# Fitting a minibinder to a Rhodococcus DUF4440 protein

The target is a DUF4440 domain-containing protein from an unclassified Rhodococcus. Its binding site spans loops, strands and helices, mixing charged side chains with hydrophobic patches.

Target sequence: MAIEHVIGLEKALLDPATRSSQTELDRLLDPSFEEIGASGRLWTRREMIAALIDAPESEPIKSANFNGRRIADDIVHVTYETWHEDRHARRSSWWRRVDAGWTLLFHQGTPIQAVARKRSADIKTALPR

The starting minibinder, 78 residues long: MEEKEIELLAEFETEDGFIIRVELENDLIVTVFVYYKGELLWSKEYDLGGLKGYGIIDVALHAIKKAEEFIEEYLKNQ

A model of the two together, with the target as the first chain:
């Protein structure tokens, strides 16, 4: 089913192997892809790919509460939540059908308030020396 | 009126006398700086607002590694 398939693609974009792969990002991100970041910054496709390729290697991002709706014949809207460290967000994505597949057209995550923690102490502990 | 909030995440000196400084702006932007004898040689910014779920600590450690890579390359070209 299209909705289940698109949710699978959304989950793939949370996987470190996909997020660090130029080939997979080129396949999954629509030519017109944009994202509104948590700061309000508008990210272009080129900027997002560059940032993901340059980003640290990480554990898989925890996600849950996926909901998909077929808004039009060629549009699926997906919402879900993610967690990592003290960062929690509710996310919205629009996927567009292109030929035989689906590509991500738009994404926006909205931070949900998290419990504050001491970051400088954690960084000191993790430094090699 | 809103003001920038800057948190110092780390600052230390390397064996070769470089200062690596990491700052967090408004809980979203991690910037790493490399100084030598008080002069800024290099910096890099990571905007976590678009990275989906990356943690500040993970990015700060990554930024420090990149700063160390810059220093290593800088020393090779002296």
């Amino acid at each position: 089913m299209a909705i289940e398939h698109v949710i699978g693609l959304e989950k793939a974009l949370l996987d470190p192997a996909t997020r660090s792969s130029q080939t997979e990002l080129d396949r999954l991100l629509d030519p017109s892809f944009e994202e509104i970041g948590a700061s309000g910054r508008l990210w272009t496709r080129r900027e997002m790919i560059a940032a993901l390729i340059d980003a640290p290697e990480s554990e898989p991002i925890k996600s849950a509460n996926f909901n998909g709706r077929r808004i039009a014949d060629d549009i699926v809207h997906v919402t879900y939540e993610t967690w990592h460290e003290d960062r929690h967000a509710r996310r919205s994505s629009w996927w567009r059908r292109v030929d035989a597949g689906w590509t991500l057209l738009f994404h926006q995550g909205t931070p949900i308030q998290a419990v504050a923690r001491k970051r400088s102490a954690d960084i000191k502990t993790a430094l090699p020396r | 009126m809103e003001e920038k909030e800057i948190e110092l995440l780390a600052e230390f000196e390397t064996e070769d006398g470089f200062i690596i400084r990491v700052e967090l702006e408004n809980d979203l932007i991690v910037t790493v700086f490399v100084y030598y004898k008080g002069e800024l040689l290099w910096s890099k910014e990571y905007d976590l607002g678009g990275l989906k779920g990356y943690g500040i600590i993970d990015v700060a450690l990554h930024a420090i590694k990149k700063a160390e890579e810059f220093i290593e390359e800088y020393l090779k070209n002296q």

The binder initially presents a loop, residues 48–55, to target residues including Arg87, Arg91 and His107. The strand before this loop meets target Arg41, Trp43 and Asp54, while the helix after it touches target Pro56 and Glu85.

All structures and binding changes here are a model's predictions for each variant, not measurements. Each mutant is built on and compared with the incumbent, the best design so far. Residues belong to the binder unless marked as the target's.

## The strands and the central loop

The modeled complex suggests that Leu9→Phe + Lys44→Val + Tyr46→His greatly loosens binding. Leu9 originally rests against target Ile123, and Lys44 forms a salt bridge with target Asp54, which Tyr46 grazes. Valine cannot keep that bridge, but the mutant has no reliable placement from which to confirm a cause.

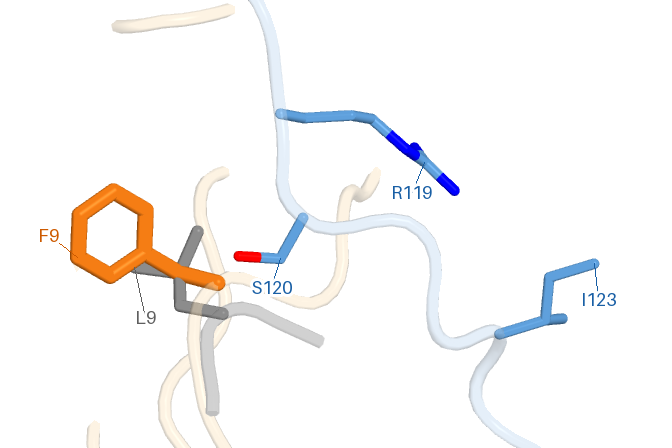
Leu9→Phe near target Arg119, Ser120 and Ile123, with the old side chain gray, the new one orange and target residues blue. Dashes in these pictures mark polar contacts in a single prediction; some don't hold up in repeat predictions, and the text doesn't count them.

For Leu9→Phe + Gly53→Asp + Gly55→Leu, predicted binding is enhanced. Where the glycines offered little contact, Asp53 forms salt bridges with target Arg87 and Arg91, and Leu55 lies against target His84 and Glu85. Phe9 has no consistent partner. An acid beside arginines plausibly helps, although the binder also shifts position. This mutant becomes the incumbent.

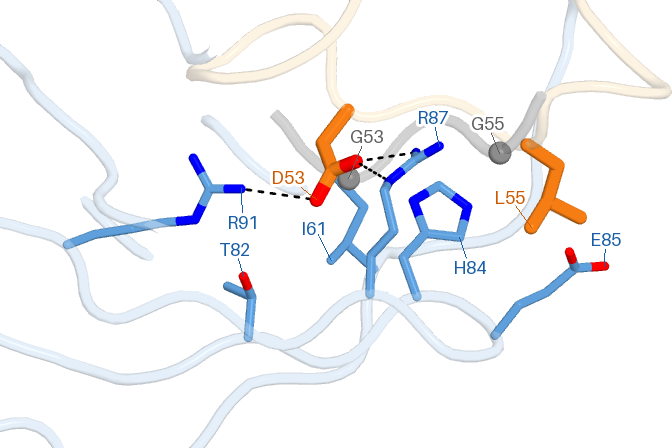
Gly53→Asp + Gly55→Leu beside target His84, Glu85, Arg87 and Arg91.

## The loop and the adjoining helix

The predicted outcome of Tyr46→Lys + Leu51→Trp + Asp58→Phe is a large loss of binding. In the incumbent, Leu51 nestles among target Phe33, Glu35, Met48 and His107, and Asp58 touches target Pro56. Tryptophan may be too bulky for leucine's space, though no dependable complex emerges to show it.

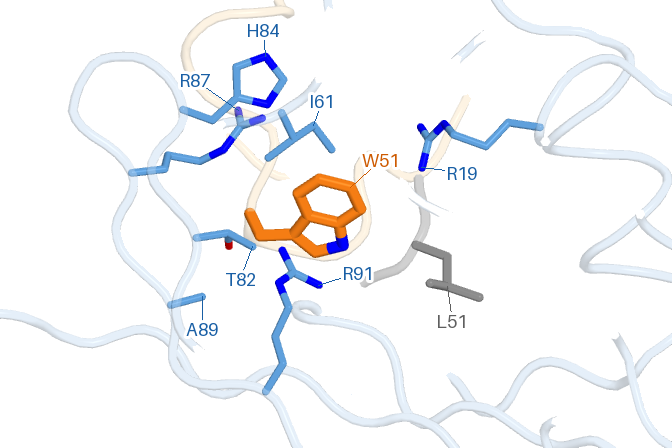
Leu51→Trp, overlaid on the earlier pose, near target Arg19, His84 and Arg91.

Modeling suggests that Asp58→Ser + Lys66→Gln sharply loosens binding. Asp58 leans on target Pro56 and Lys66 only brushes target Asp54, yet replacing them leaves the binder's position uncertain. These modest contacts do not explain so large an effect.

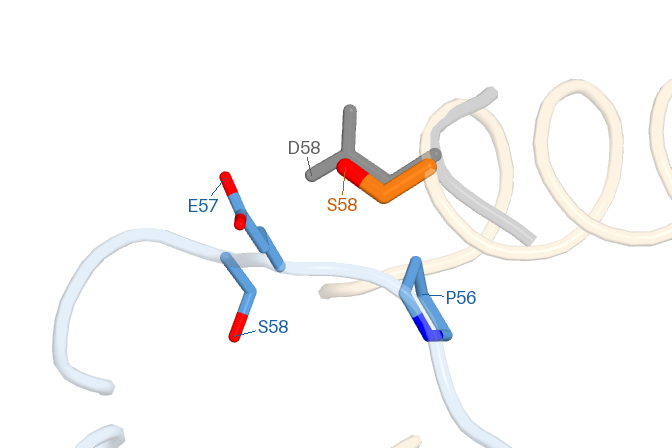
Asp58→Ser, overlaid on the earlier pose, near target Pro56, Glu57 and Ser58.

## Around target Trp43

With Asp27→Asn + Asp47→Tyr + Lys52→Arg, predicted binding improves, and all three edits carry forward. Tyr47 gives up aspartate's hydrogen bond to target Ser39 but spreads across target Ser39, Arg41 and Trp43. Arg52 keeps lysine's contacts, including a salt bridge to target Glu35, and position 27 stays peripheral. The broad aromatic ring is a likely contributor, though it is not tested alone.

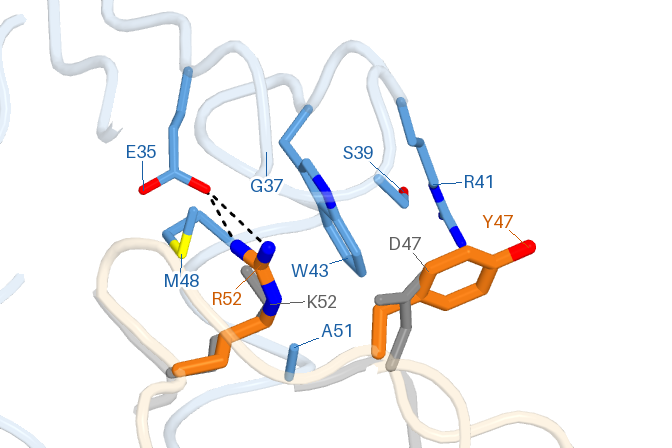
Lys52→Arg + Asp47→Tyr with target Glu35, Ser39, Arg41 and Trp43.

The computed result of Tyr47→Leu + Ile56→Thr is a loss of binding. Leu47 still reaches target Arg41 and Trp43 but misses target Ser39. Thr56 adds a hydrogen bond to target Glu85, apparently without making up for the rest of the change. The patch around position 47 may prefer a wider side chain.

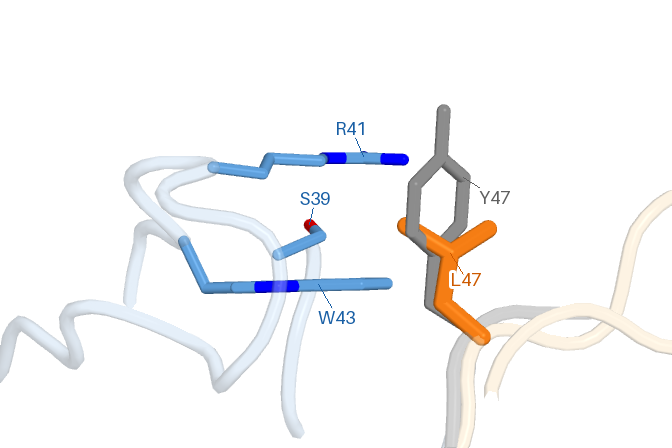
Tyr47→Leu beside target Ser39, Arg41 and Trp43.

The model suggests that Gly50→Asn + Arg52→Ala + Asp53→Gly greatly weakens binding. The edits remove the charges that pair with target Glu35, Arg87 and Arg91, and replace a glycine whose backbone bonds to target Arg91. No convincing arrangement remains, and the effects cannot be separated.

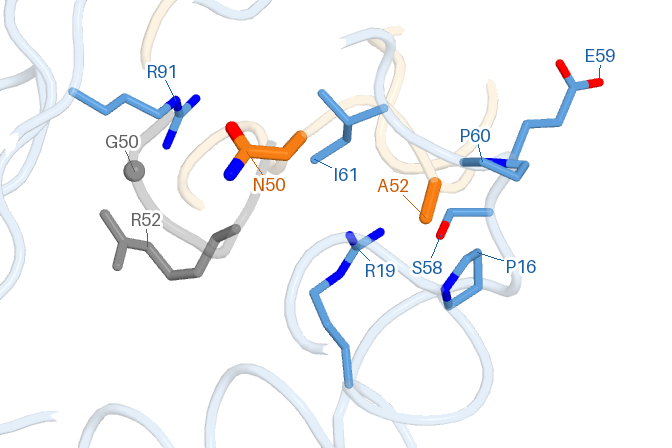
Arg52→Ala + Gly50→Asn, overlaid on the earlier pose, near target Arg19, Ile61 and Arg91.

For Phe9→Leu + Arg52→Gly, computed binding is enhanced, making this the incumbent. Leu9 only skims target Arg119, Ile123 and Lys124, and Gly52 surrenders arginine's salt bridge and packing. Elsewhere, Asp53 loses its bridge to target Arg91, the Gly49 backbone bonds to that arginine, Phe12 meets target Pro128 and Ile57 meets target Ile123. The benefit may therefore come from how the whole binder settles.

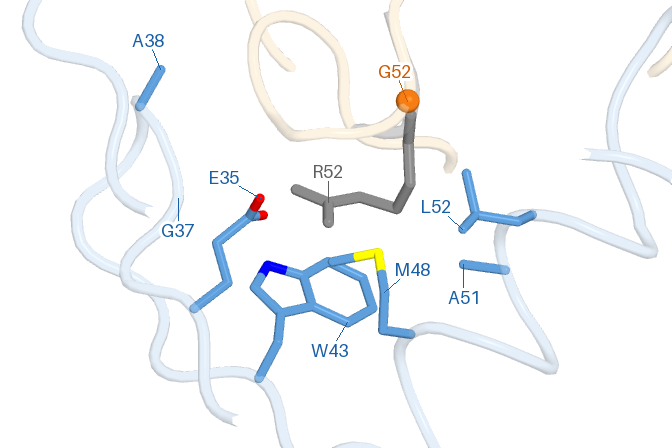
Arg52→Gly near target Glu35, Trp43, Met48 and Leu52.

## Target His84, Arg87 and their surroundings

The expected outcome of Glu7→Ala + Leu9→Met + Asp53→Ser is a large loss of binding. Glu7 and Asp53 pair with target Arg119 and Arg87, respectively. Their replacements are neutral, which may be why the model cannot seat this mutant reliably.

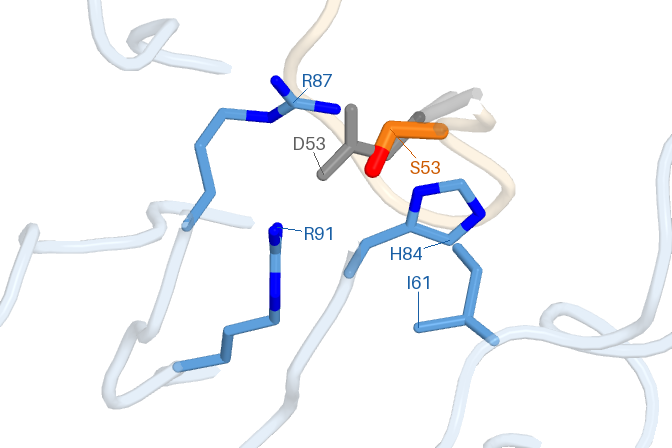
Asp53→Ser, overlaid on the earlier pose, near target His84, Arg87 and Arg91.

Modeling indicates that Tyr47→Asp + Tyr54→Asp + Asp58→Gln loosens binding severely. Tyr47 covers the target's Trp43 patch, while Tyr54 lies on target Ala55 and Pro56, the proline Asp58 also touches. Small acids would probably cover these surfaces poorly, but the new contacts are unresolved.

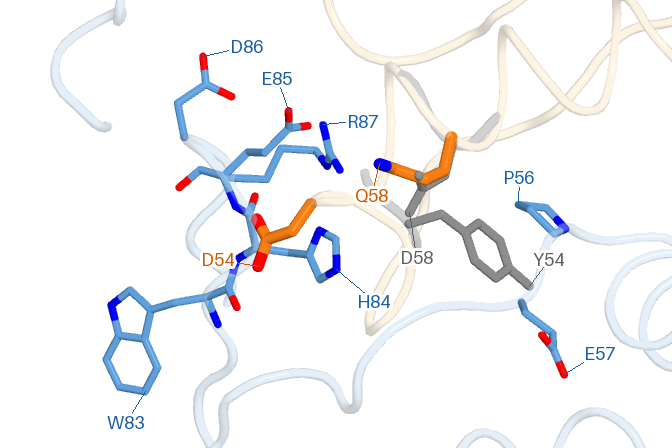
Tyr54→Asp + Asp58→Gln, overlaid on the earlier pose, near target Pro56, His84 and Arg87.

With Leu48→Asp + Leu55→Asp + Ile64→Val, predicted binding is greatly diminished. Leu48 rests on target Arg87 and Leu55 on target Glu85, while Ile64 hardly reaches target Leu127. Charged residues have carbon stems that leucine can lie against. Asp55 could instead repel the glutamate, although the mutant's geometry is uncertain.

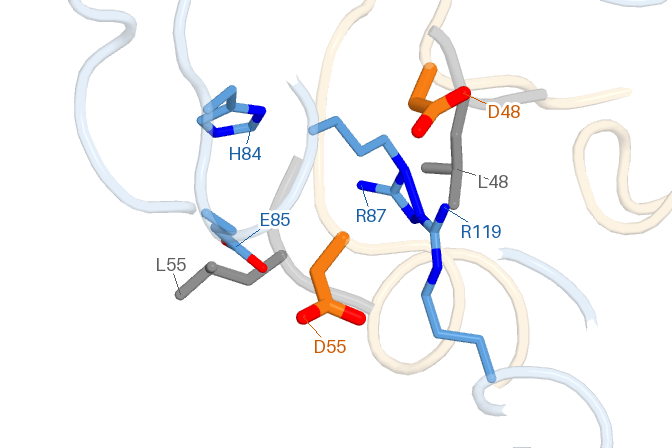
Leu48→Asp + Leu55→Asp near target His84, Glu85 and Arg87.

Lys44→Asn + Asp53→Asn + Val59→Asn brings a large predicted loss of binding. Neutral asparagine cannot maintain the salt bridges to target Asp54 and Arg87, and it is a more polar neighbor than valine for target Pro56. Any of these could account for the lack of a well-defined complex.

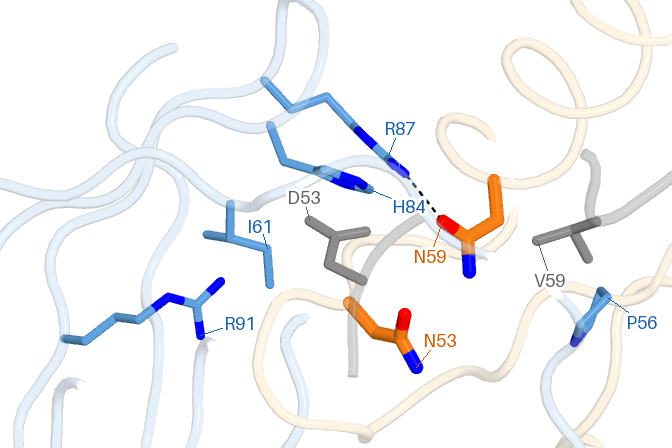
Asp53→Asn + Val59→Asn near target Pro56, His84 and Arg87.

The model suggests that Lys44→Arg + Tyr54→Met + Leu55→Asn greatly loosens binding. Arginine preserves the charge that faces target Asp54, so suspicion falls on losing the ring against target Pro56 and the leucine against target Glu85. Without a trustworthy placement, that remains an inference.

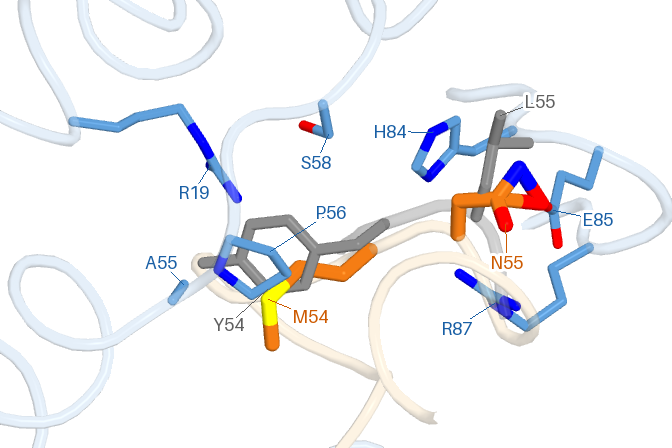
Tyr54→Met + Leu55→Asn near target Ala55, Pro56, Glu85 and Arg87.

## The loop and its neighboring strands

For Leu24→Ser + Ile29→Gly + Leu51→Phe, computed binding falls steeply, with no clear docking position. Phenylalanine may fit poorly where Leu51 meets target Met48 and His107, echoing the tryptophan mutant. Leu24 and Ile29 scarcely contact the target, but shrinking these hydrophobic strand residues could undermine the binder's fold.

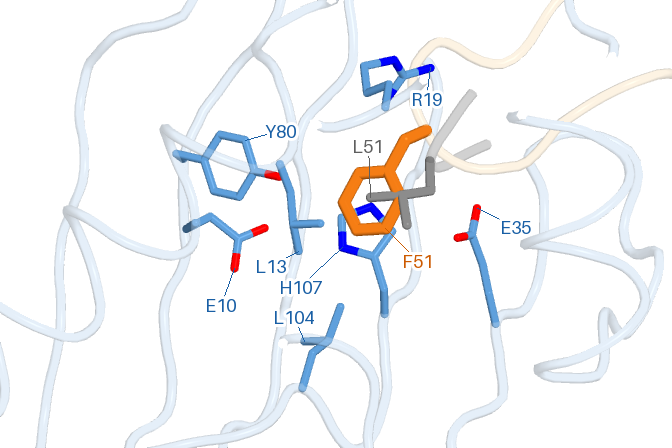
Leu51→Phe near target Arg19, Glu35, Leu104 and His107.

The predicted outcome of Phe12→Met + Tyr46→Trp + Gly52→Tyr is no real change in binding. Tyr52 gains packing with target Ala51, Leu52 and Ala55, Met12 touches target Arg129 as well as Pro128, and Trp46 finds no lasting partner. Meanwhile, Tyr47 leaves target Trp43 and Ile56 loses its backbone bond to target Glu85. Gains and losses may cancel, and the incumbent stays.

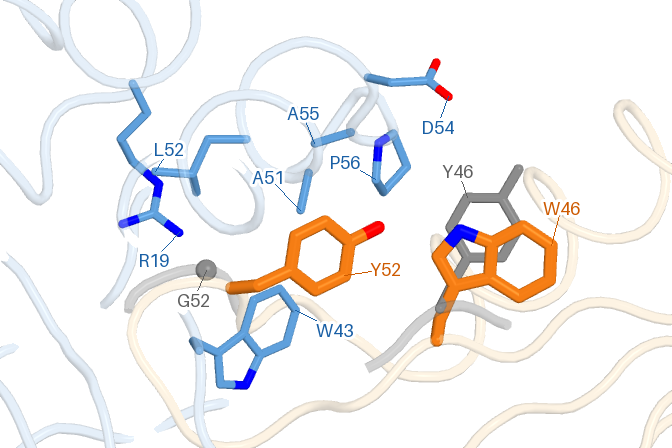
Gly52→Tyr + Tyr46→Trp near target Ala51, Leu52, Asp54 and Ala55.

The modeled complex suggests that Asp53→Gly + Leu55→Gly greatly weakens binding. Gly55 makes a backbone hydrogen bond to target His84, but the salt bridge to target Arg87 and leucine's packing on target Glu85 disappear. This reversal supports the value of Asp53 and Leu55 as a pair, without dividing the credit.

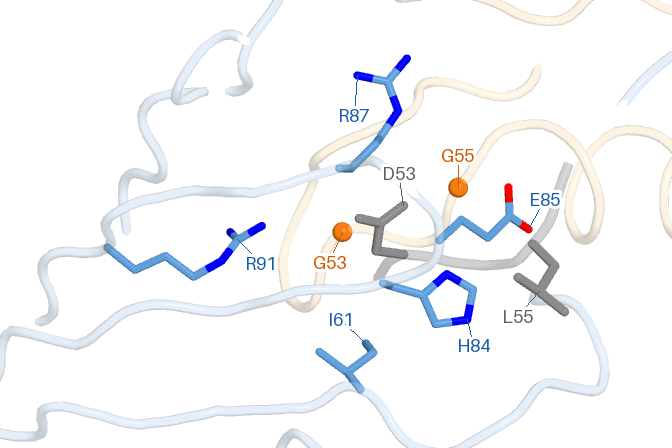
Asp53→Gly + Leu55→Gly beside target His84, Glu85 and Arg87.

## The entrance to the loop

With Leu48→Met + Lys66→Tyr, predicted binding is diminished. Met48 lies against target Arg87 just as leucine does, and Tyr66 turns a glancing contact with target Asp54 into packing and a hydrogen bond. The contacts offer no explanation for the decline.

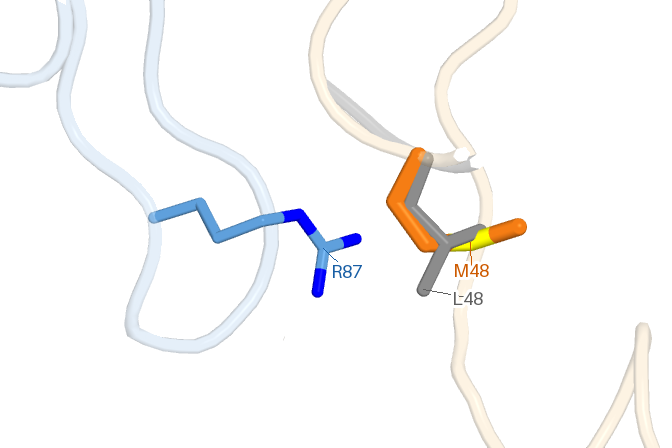
Leu48→Met beside target Arg87.

The computed outcome of Tyr47→Pro + Gly50→Asp + Tyr54→Ser is a large loss of binding, with no credible bound arrangement. The rings facing target Trp43 and Pro56 are gone. Proline may also distort the strand, and aspartate may restrict the backbone that Gly50 presents to target Arg91.

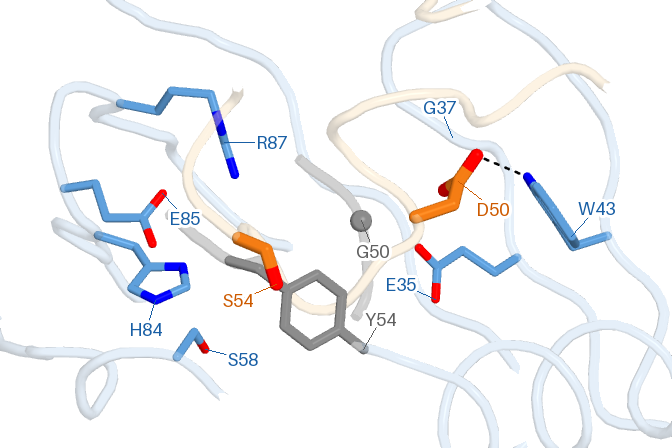
Tyr54→Ser + Gly50→Asp near target Glu35, Trp43, His84 and Arg87.

Modeling suggests that Gly49→Asp + Asp53→Gly sharply loosens binding. Asp49 contacts target Gly37 and Ala38, and the Gly53 backbone bonds to target Arg19. These seem poor substitutes for the lost salt bridge to target Arg87 and the backbone bonds from positions 49 and 50 to target Arg91.

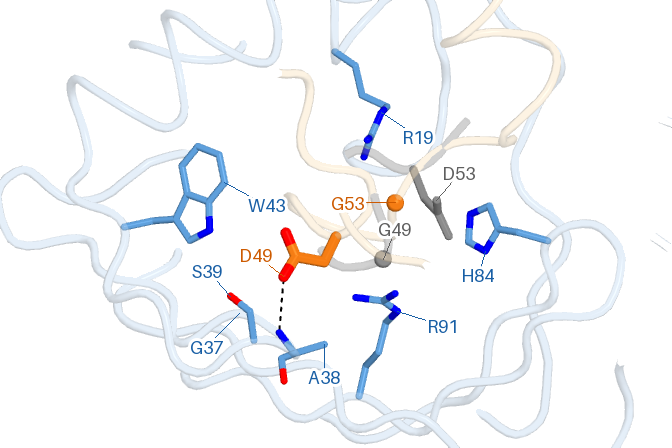
Gly49→Asp + Asp53→Gly near target Arg19, Gly37, Ala38 and Arg91.

## The whole interface

The best design comes from the Phe9→Leu + Arg52→Gly mutant. Relative to the start it carries Asp27→Asn + Asp47→Tyr + Lys52→Gly + Gly53→Asp + Gly55→Leu, with position 9 back at leucine. Its predicted binding is far better, and its interface is modeled with confidence.

Final sequence: MEEKEIELLAEFETEDGFIIRVELENNLIVTVFVYYKGELLWSKEYYLGGLGDYLIIDVALHAIKKAEEFIEEYLKNQ

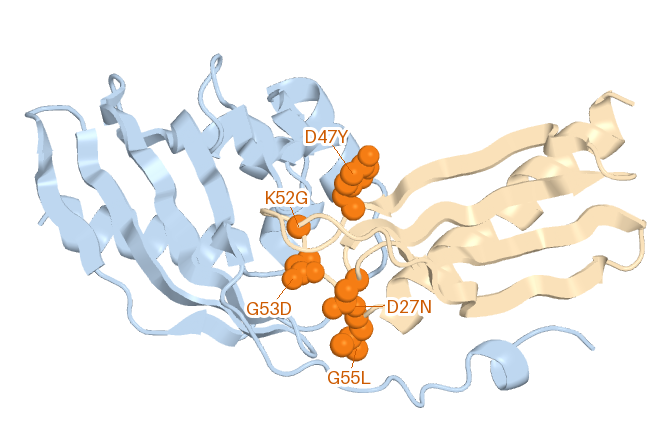
The final complex, with the target pale blue, the binder pale orange and side chains that differ from the start as orange spheres.

The predictions favor an interface built around the central loop: an acid at 53 for target Arg87, paired with leucine at 55 against target Glu85. Leucine also suits position 51, beside target Met48 and His107, while glycines at 49 and 50 offer their backbones to target Arg91. Position 52 needs no positive charge, since glycine and tyrosine both appear in designs of similar predicted strength.

Around that core, the models favor aromatic rings at 47, across target Ser39, Arg41 and Trp43, and at 54, against target Ala55 and Pro56. Glu7 and Lys44 supply complementary charges for target Arg119 and Asp54.

Because the edits come in groups, these preferences are inferences. The predictions argue against neutralizing position 53, putting a large ring at 51, replacing the packing residues at 47, 54 and 55 with small or polar ones, or assuming that an added hydrogen bond makes a better design.